# A helical minibinder against a Pseudomonadota lectin

The starting design was a 91-residue minibinder that rested its first and third helices against strands and loops of its target, a lectin from Pseudomonadota. All structures and binding effects described here were computed, not measured.

Target sequence, possibly one domain of the lectin: MTNTLTPGQSLSKTQSIRSNNNGYELVLQEDGNLVLYRTIDMKALWASGTNGKAASRVIMQGDGNLVLYGYENHCSNPLWSSNTADHPSSYLILQDDGNLVIYYPKDPTWSSNTAS

Starting design: NLLREIERRFDEIERASGAVKAEIYATQDFEDERLARSVDRLIRSTERLMREAKKVDSPEAAEYLEDLEGELTILKKAQALFEEAAREAAQ

This is the structural model for those sequences.
Amino acid sequence: MTNTLTPGQSLSKTQSIRSNNNGYELVLQEDGNLVLYRTIDMKALWASGTNGKAASRVIMQGDGNLVLYGYENHCSNPLWSSNTADHPSSYLILQDDGNLVIYYPKDPTWSSNTAS
Amino acid sequence: NLLREIERRFDEIERASGAVKAEIYATQDFEDERLARSVDRLIRSTERLMREAKKVDSPEAAEYLEDLEGELTILKKAQALFEEAAREAAQ
């Protein structure tokens, strides 16, 4: 179990990520809700509000958008998103302070300078 | 084979744990003895699968074991909340 979703990774129903200290858990529930829990008292700190929807998976997309998809009538449809497209290679992290954050990568640290 | 069986049982535990957590979230009722028993059963099931996963020497089994250890930690926190409520009710 990891505390991140990197580009292309997803959670299906009942799957979760946890902070490294196990103090927080983000779960895609069977009821379709994506919920951030504080584990010491089992309280929800945040939710996507998609309970009762036909959720399938939440995907950290390569474009930087975190999208919860449903699957109905052989079609995928977005049910919720972070609305953070145009941020290529962003990743989601559940931090030990309980914050759920999408970080956009910093500037390149090295290049061959060989672009033509 | 053994790895596929571990995977199936892991999925069952995740599903059951998710359902119990969702109910705990919705009710916040730590005096509910049925929920307490469900948490206790999940702890035992998780510990049993961890013992079986330790018998398999593979990277996949090690990943399942790490995930089960995290799950167990959270379930024991929930158990402590139910135990605290039971203690207060007996006073």

On helix 1, binder R15 and K21 formed salt bridges with target E30 and E25, respectively, while binder K21, I24 and the loop residue Q28 gathered around target M42. Helix 3 ran from target M1, past R18 and T39, to D41. Each new design was made by editing the current lead, the best binder so far.

## Where the helices met the lectin

The first design was I74S + K77Y. Binder I74 had lain against target R18, E25 and T39, and binder K77 had hydrogen-bonded to target T39 and the N22 backbone. Predicted binding fell, with no reliable placement of the binder. Lost packing or lost hydrogen bonds could have been responsible.

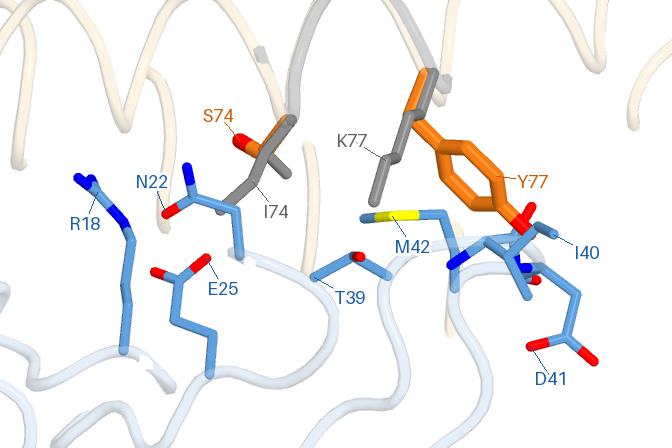
I74S + K77Y overlaid near target R18, N22 and T39, with old side chains gray, new ones orange and target residues blue. Each close-up shows one of several predicted models, with close polar atoms joined by dashes; the text goes by what most predictions agree on, which may be fewer bonds.

E14Q + I74N changed the same isoleucine and a glutamate that had grazed target M1, T14 and Q15. The computed effect was unfavorable, and the binder's position became uncertain. Polar asparagine may have been a poor substitute for isoleucine's hydrocarbon surface.

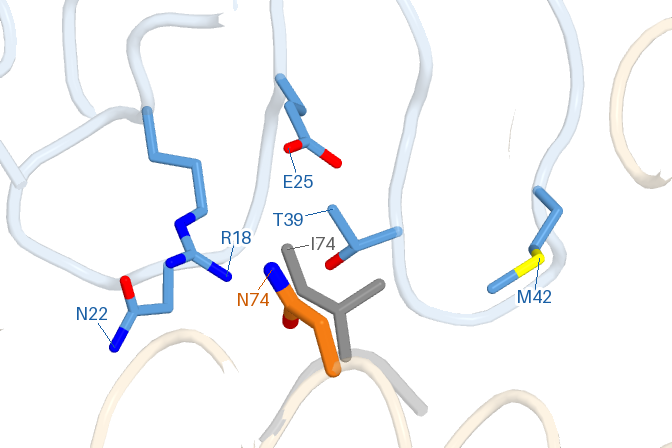
I74N beside target R18, E25 and T39.

E14D + Y25W shortened that glutamate and enlarged a ring that had rested on target Y37 and A44. The pair appeared to disfavor binding in the prediction, which gave no dependable complex. Tryptophan may have been too bulky, though it was not tested alone.

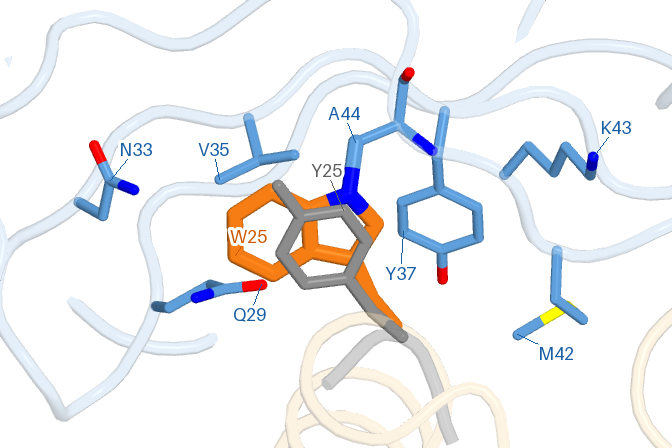
Y25W near target Y37, M42 and A44.

L81V altered a leucine lying against target D41. The interface was predicted to weaken, and no clear docking emerged. Valine is shorter and less suited to a helix, and either property could have mattered.

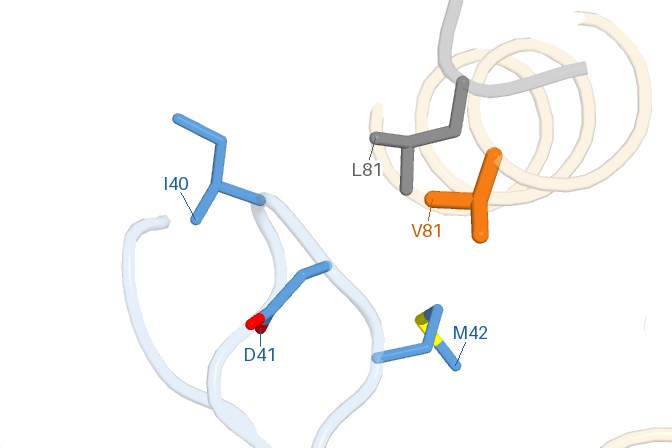
L81V beside target I40, D41 and M42.

E14P + A78E replaced the peripheral glutamate and an alanine that had brushed target M42. Modelled binding declined, leaving the arrangement unresolved. Proline could have disrupted helix 1, or the new charge could have sat badly beside methionine.

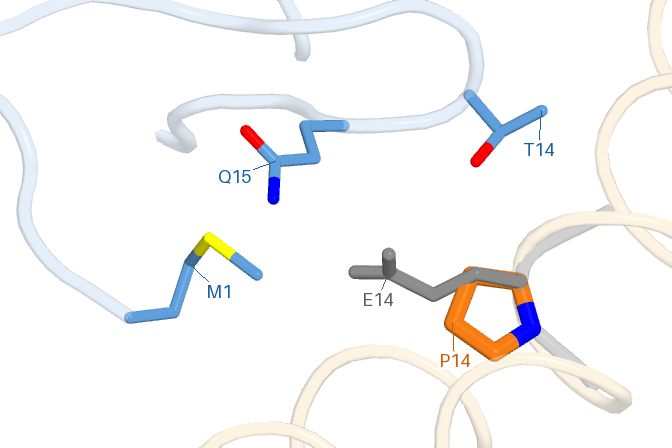
E14P overlaid near target M1, T14 and Q15.

## Around target M42

F30Q removed a binder loop's aromatic ring, which had lightly touched target D41 and M42. Its predicted effect was unfavorable, with no trustworthy pose. Such faint contacts did not explain the loss.

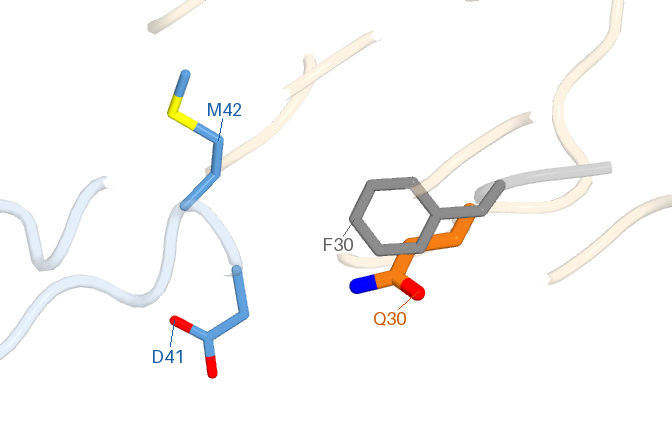
F30Q near target D41 and M42.

D67Q + A78V enlarged the alanine near target M42 and replaced an aspartate that had hydrogen-bonded to the target M1 backbone and, through its own backbone, to target R18. Together they appeared to disfavor modelled binding, and the binder found no settled position. Disturbed hydrogen bonding and crowding were both plausible causes.

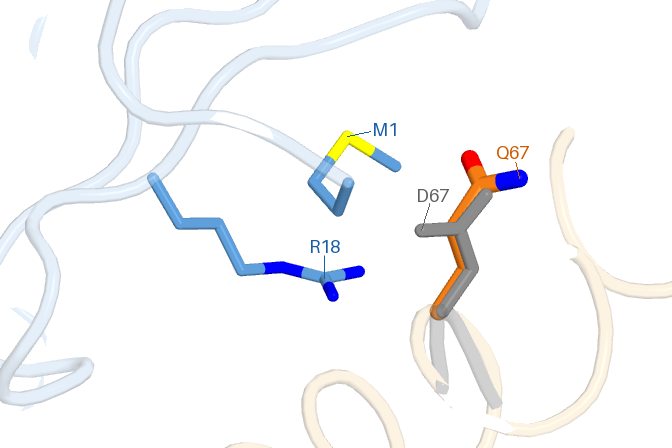
D67Q overlaid near target M1 and R18.

I24E put a charge where isoleucine had pressed against target M42. The computed interface became weaker and could not be placed with confidence. Burying a carboxylate against methionine probably cost it water without supplying a partner. The starting design was still the current lead.

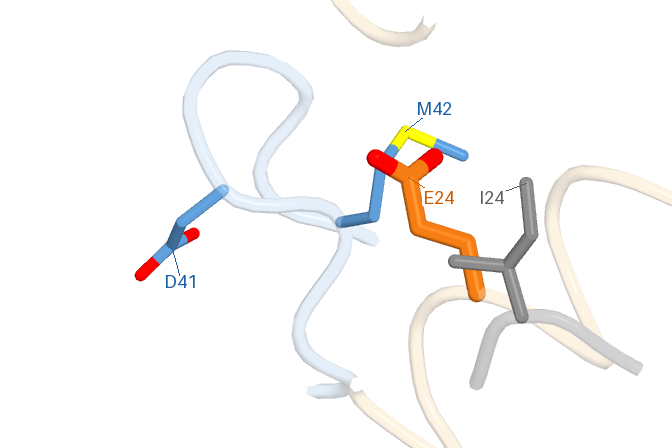
I24E overlaid near target D41 and M42.

## From target T14 to Y37 and T39

G18A + E52V changed residues in helices 1 and 2, neither in steady contact with the lectin. Predicted binding improved, and this design became the current lead. Binder A18 just reached target T14, while binder V52 stayed out of contact. Binder Y25 gained a hydrogen bond to target E25 and traded target A44 for M42. Binder E71 gained packing on target R18, and binder I74 lost it on target E25. Alanine may have steadied the helix better than flexible glycine, but the two edits were never separated.

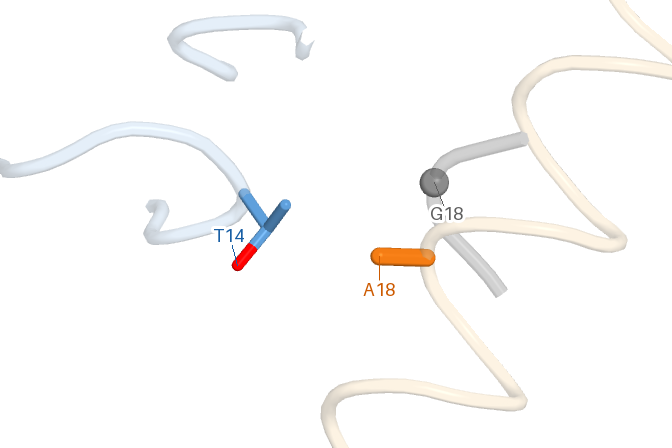
G18A beside target T14.

Y25F + K77Q removed the hydroxyl bonded to target E25 and the lysine bonded to target N22 and T39. The computed effect was strongly unfavorable, with no credible docking. Disturbing polar contacts on both helices at once may have been too costly.

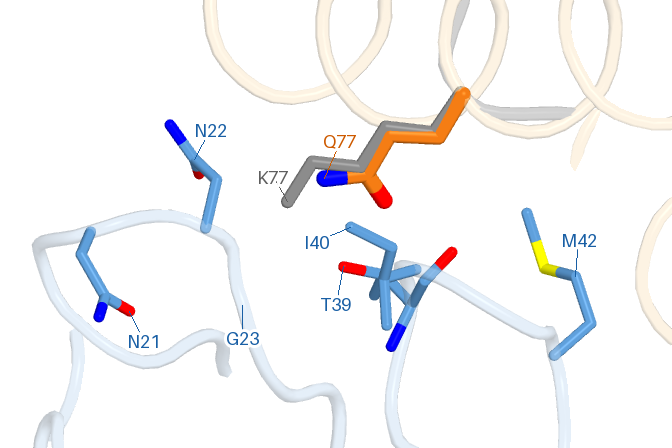
K77Q overlaid near target N22, T39 and I40.

K77F changed only that lysine, which had also leaned on target T39. Taken on its own, it appeared to disfavor predicted binding greatly, and the complex was poorly defined. Phenylalanine's side chain cannot make the lysine's hydrogen bonds, and its bulk probably suited this polar edge badly.

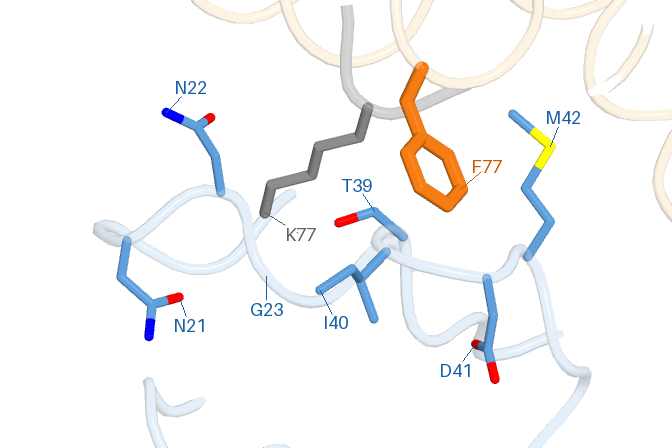
K77F near target N22, T39 and I40.

Y25I replaced the tyrosine that had bonded to target E25 and lain against target Y37 and M42. The interface was predicted to strengthen, making this the current lead. Binder I25 kept that packing without the hydrogen bond. Binder E14 settled against target T14 and Q15, and binder A22 against target Q29, while packing was lost between binder F30 and target M42 and between binder E71 and target R18. The hydroxyl thus seemed dispensable, and a compact branched side chain may have let helix 1 sit closer.

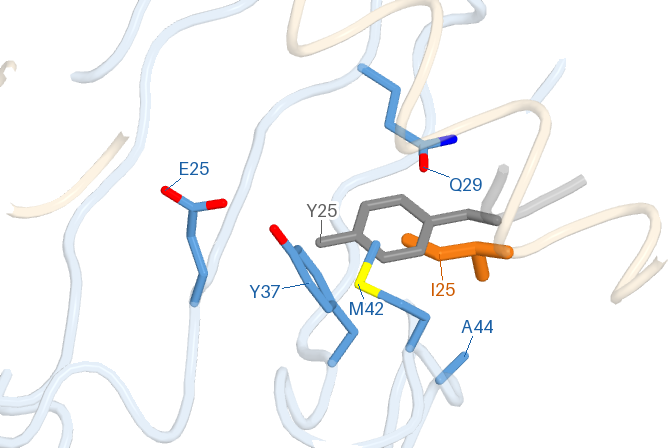
Y25I among target E25, Y37 and M42.

## The hydrophobic patch and its polar borders

I25L + I74Q exchanged the isoleucines lying on target Y37 and M42 and on target R18 and T39, respectively. Predicted binding dropped sharply, and no reliable pose remained. Like serine and asparagine before it, glutamine made binder position 74 polar, a likely liability, although leucine's different shape could also have contributed.

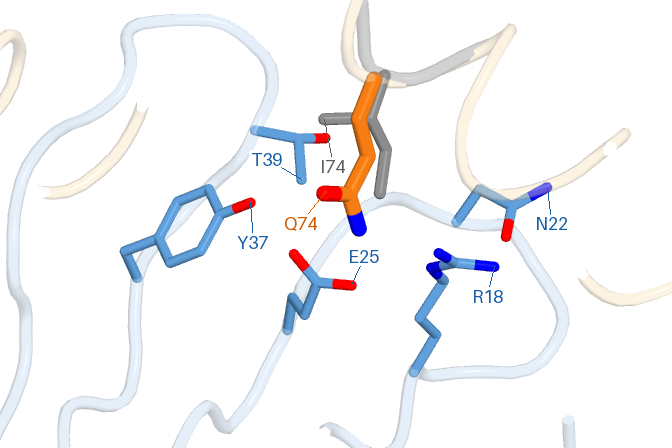
I74Q overlaid near target R18, E25 and T39.

E14F + I24V replaced the glutamate resting on target T14 and Q15 and trimmed the isoleucine on target M42. The computed effect was favorable, and both edits entered the current lead. Binder V24 still met target M42, binder F14 only skimmed target M1, and binder D67 lost its backbone hydrogen bond to target R18. These changes offered no clear explanation for the gain.

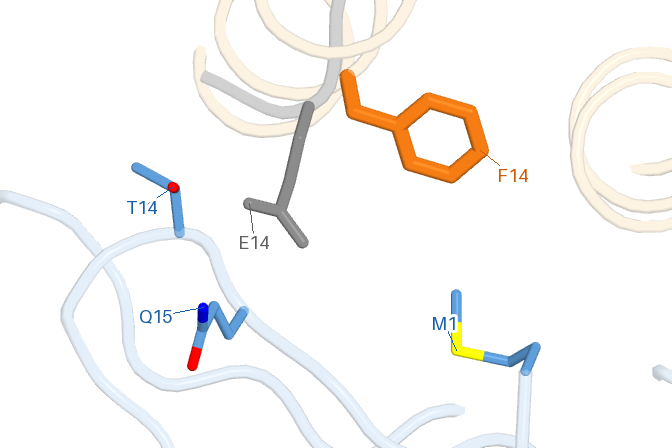
E14F near target M1, T14 and Q15.

F14E + E71K restored glutamate near target M1 and reversed a charge that had paired with target R18 while lying close to target E25. The combination appeared to disfavor modelled binding heavily, leaving no convincing placement. Earlier leads had tolerated binder E14, so the likelier cause was trading a salt bridge for repulsion from target R18.

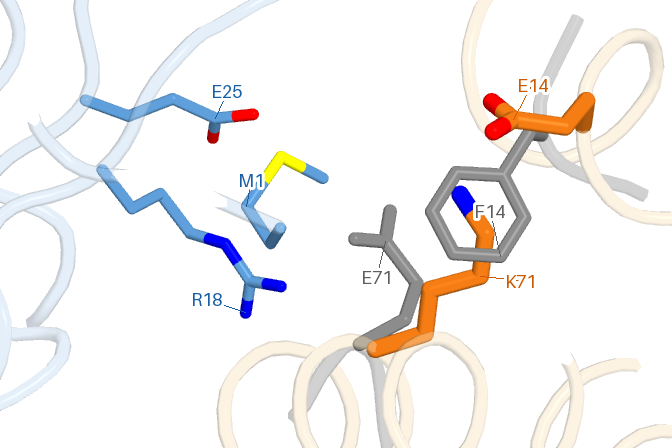
F14E + E71K near target M1, R18 and E25.

I25F + D67E replaced the isoleucine by then touching target Y37, M42 and A44, and lengthened the aspartate bonded to the target M1 backbone. The predicted interface became far weaker, its geometry uncertain. The ring may have crowded the patch, or the longer acid may have overshot its partner.

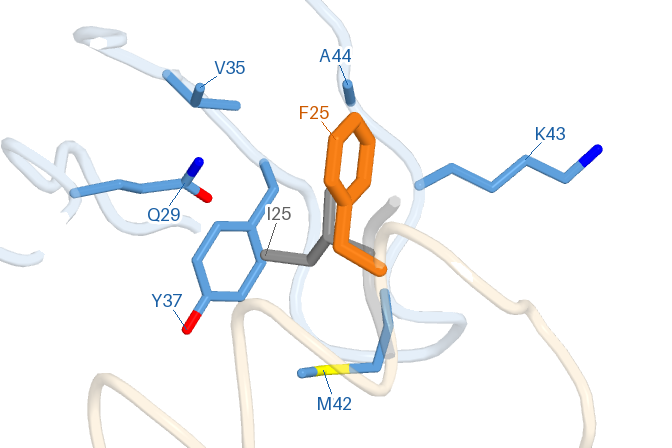
I25F among target Y37, M42 and A44.

T73I + K77N changed a threonine with no steady target contact and the lysine that still bonded to and leaned on target T39. Predicted binding improved, and this design became the current lead. Binder N77 hydrogen-bonded to the target T39 backbone and nestled against target I40, while binder I73 grazed target N22. A short amide may have fitted this loop better than longer or aromatic side chains, though neither edit was tested alone.

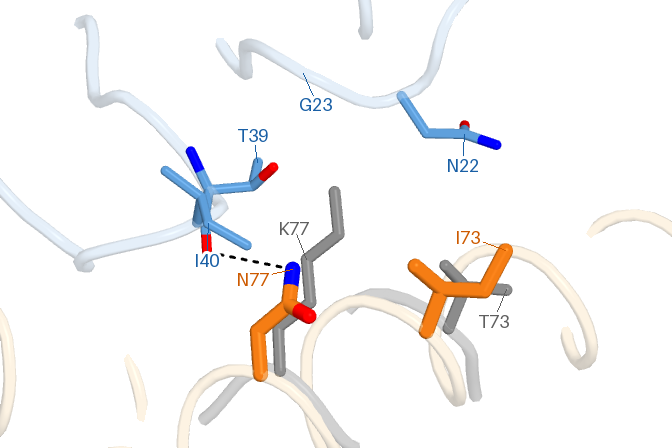
T73I + K77N beside target N22, T39 and I40.

## The whole interface

That last design was the best overall, with far better predicted binding than the start and a confidently modelled interface. It carried E14F + G18A + I24V + Y25I + E52V + T73I + K77N.

Final design: NLLREIERRFDEIFRASAAVKAEVIATQDFEDERLARSVDRLIRSTERLMRVAKKVDSPEAAEYLEDLEGELIILKNAQALFEEAAREAAQ

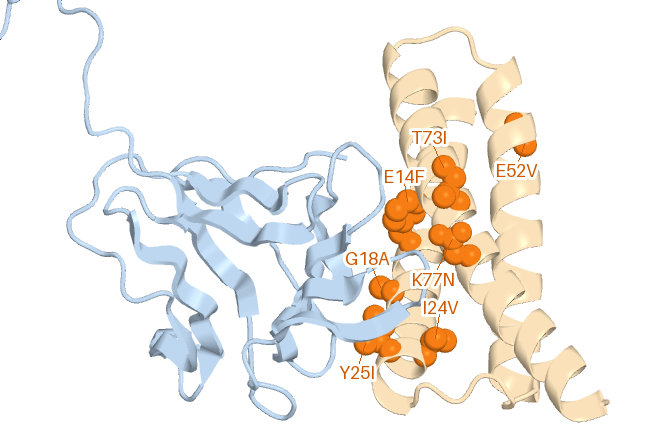
The final complex, with the target pale blue, the binder pale orange and side chains that differ from the start as orange spheres.

The predictions favored compact hydrophobic side chains around target M42, supplied by binder V24, I25, A78 and L81, with I25 also covering target Y37 and A44. Binder I74 added packing against target R18 and T39, and the small binder residues A18 and A22 fitted against target T14 and Q29.

Around that packing, the favored designs kept matched polar partners: binder K21 with target E25, binder E71 with target R18, and binder Q28 and D67 with the backbones of target M42 and M1. Binder position 77 did best with a hydrogen bond to target T39, from lysine or, alongside I73, asparagine.

The clearest things to avoid, from single edits to the binder, were an acid at 24, phenylalanine at 77, valine at 81 and glutamine at 30. With less certainty, because the edits came in pairs, the predictions also argued against polar residues at 74, a positive charge at 71, replacing D67, and tryptophan, phenylalanine or leucine at 25.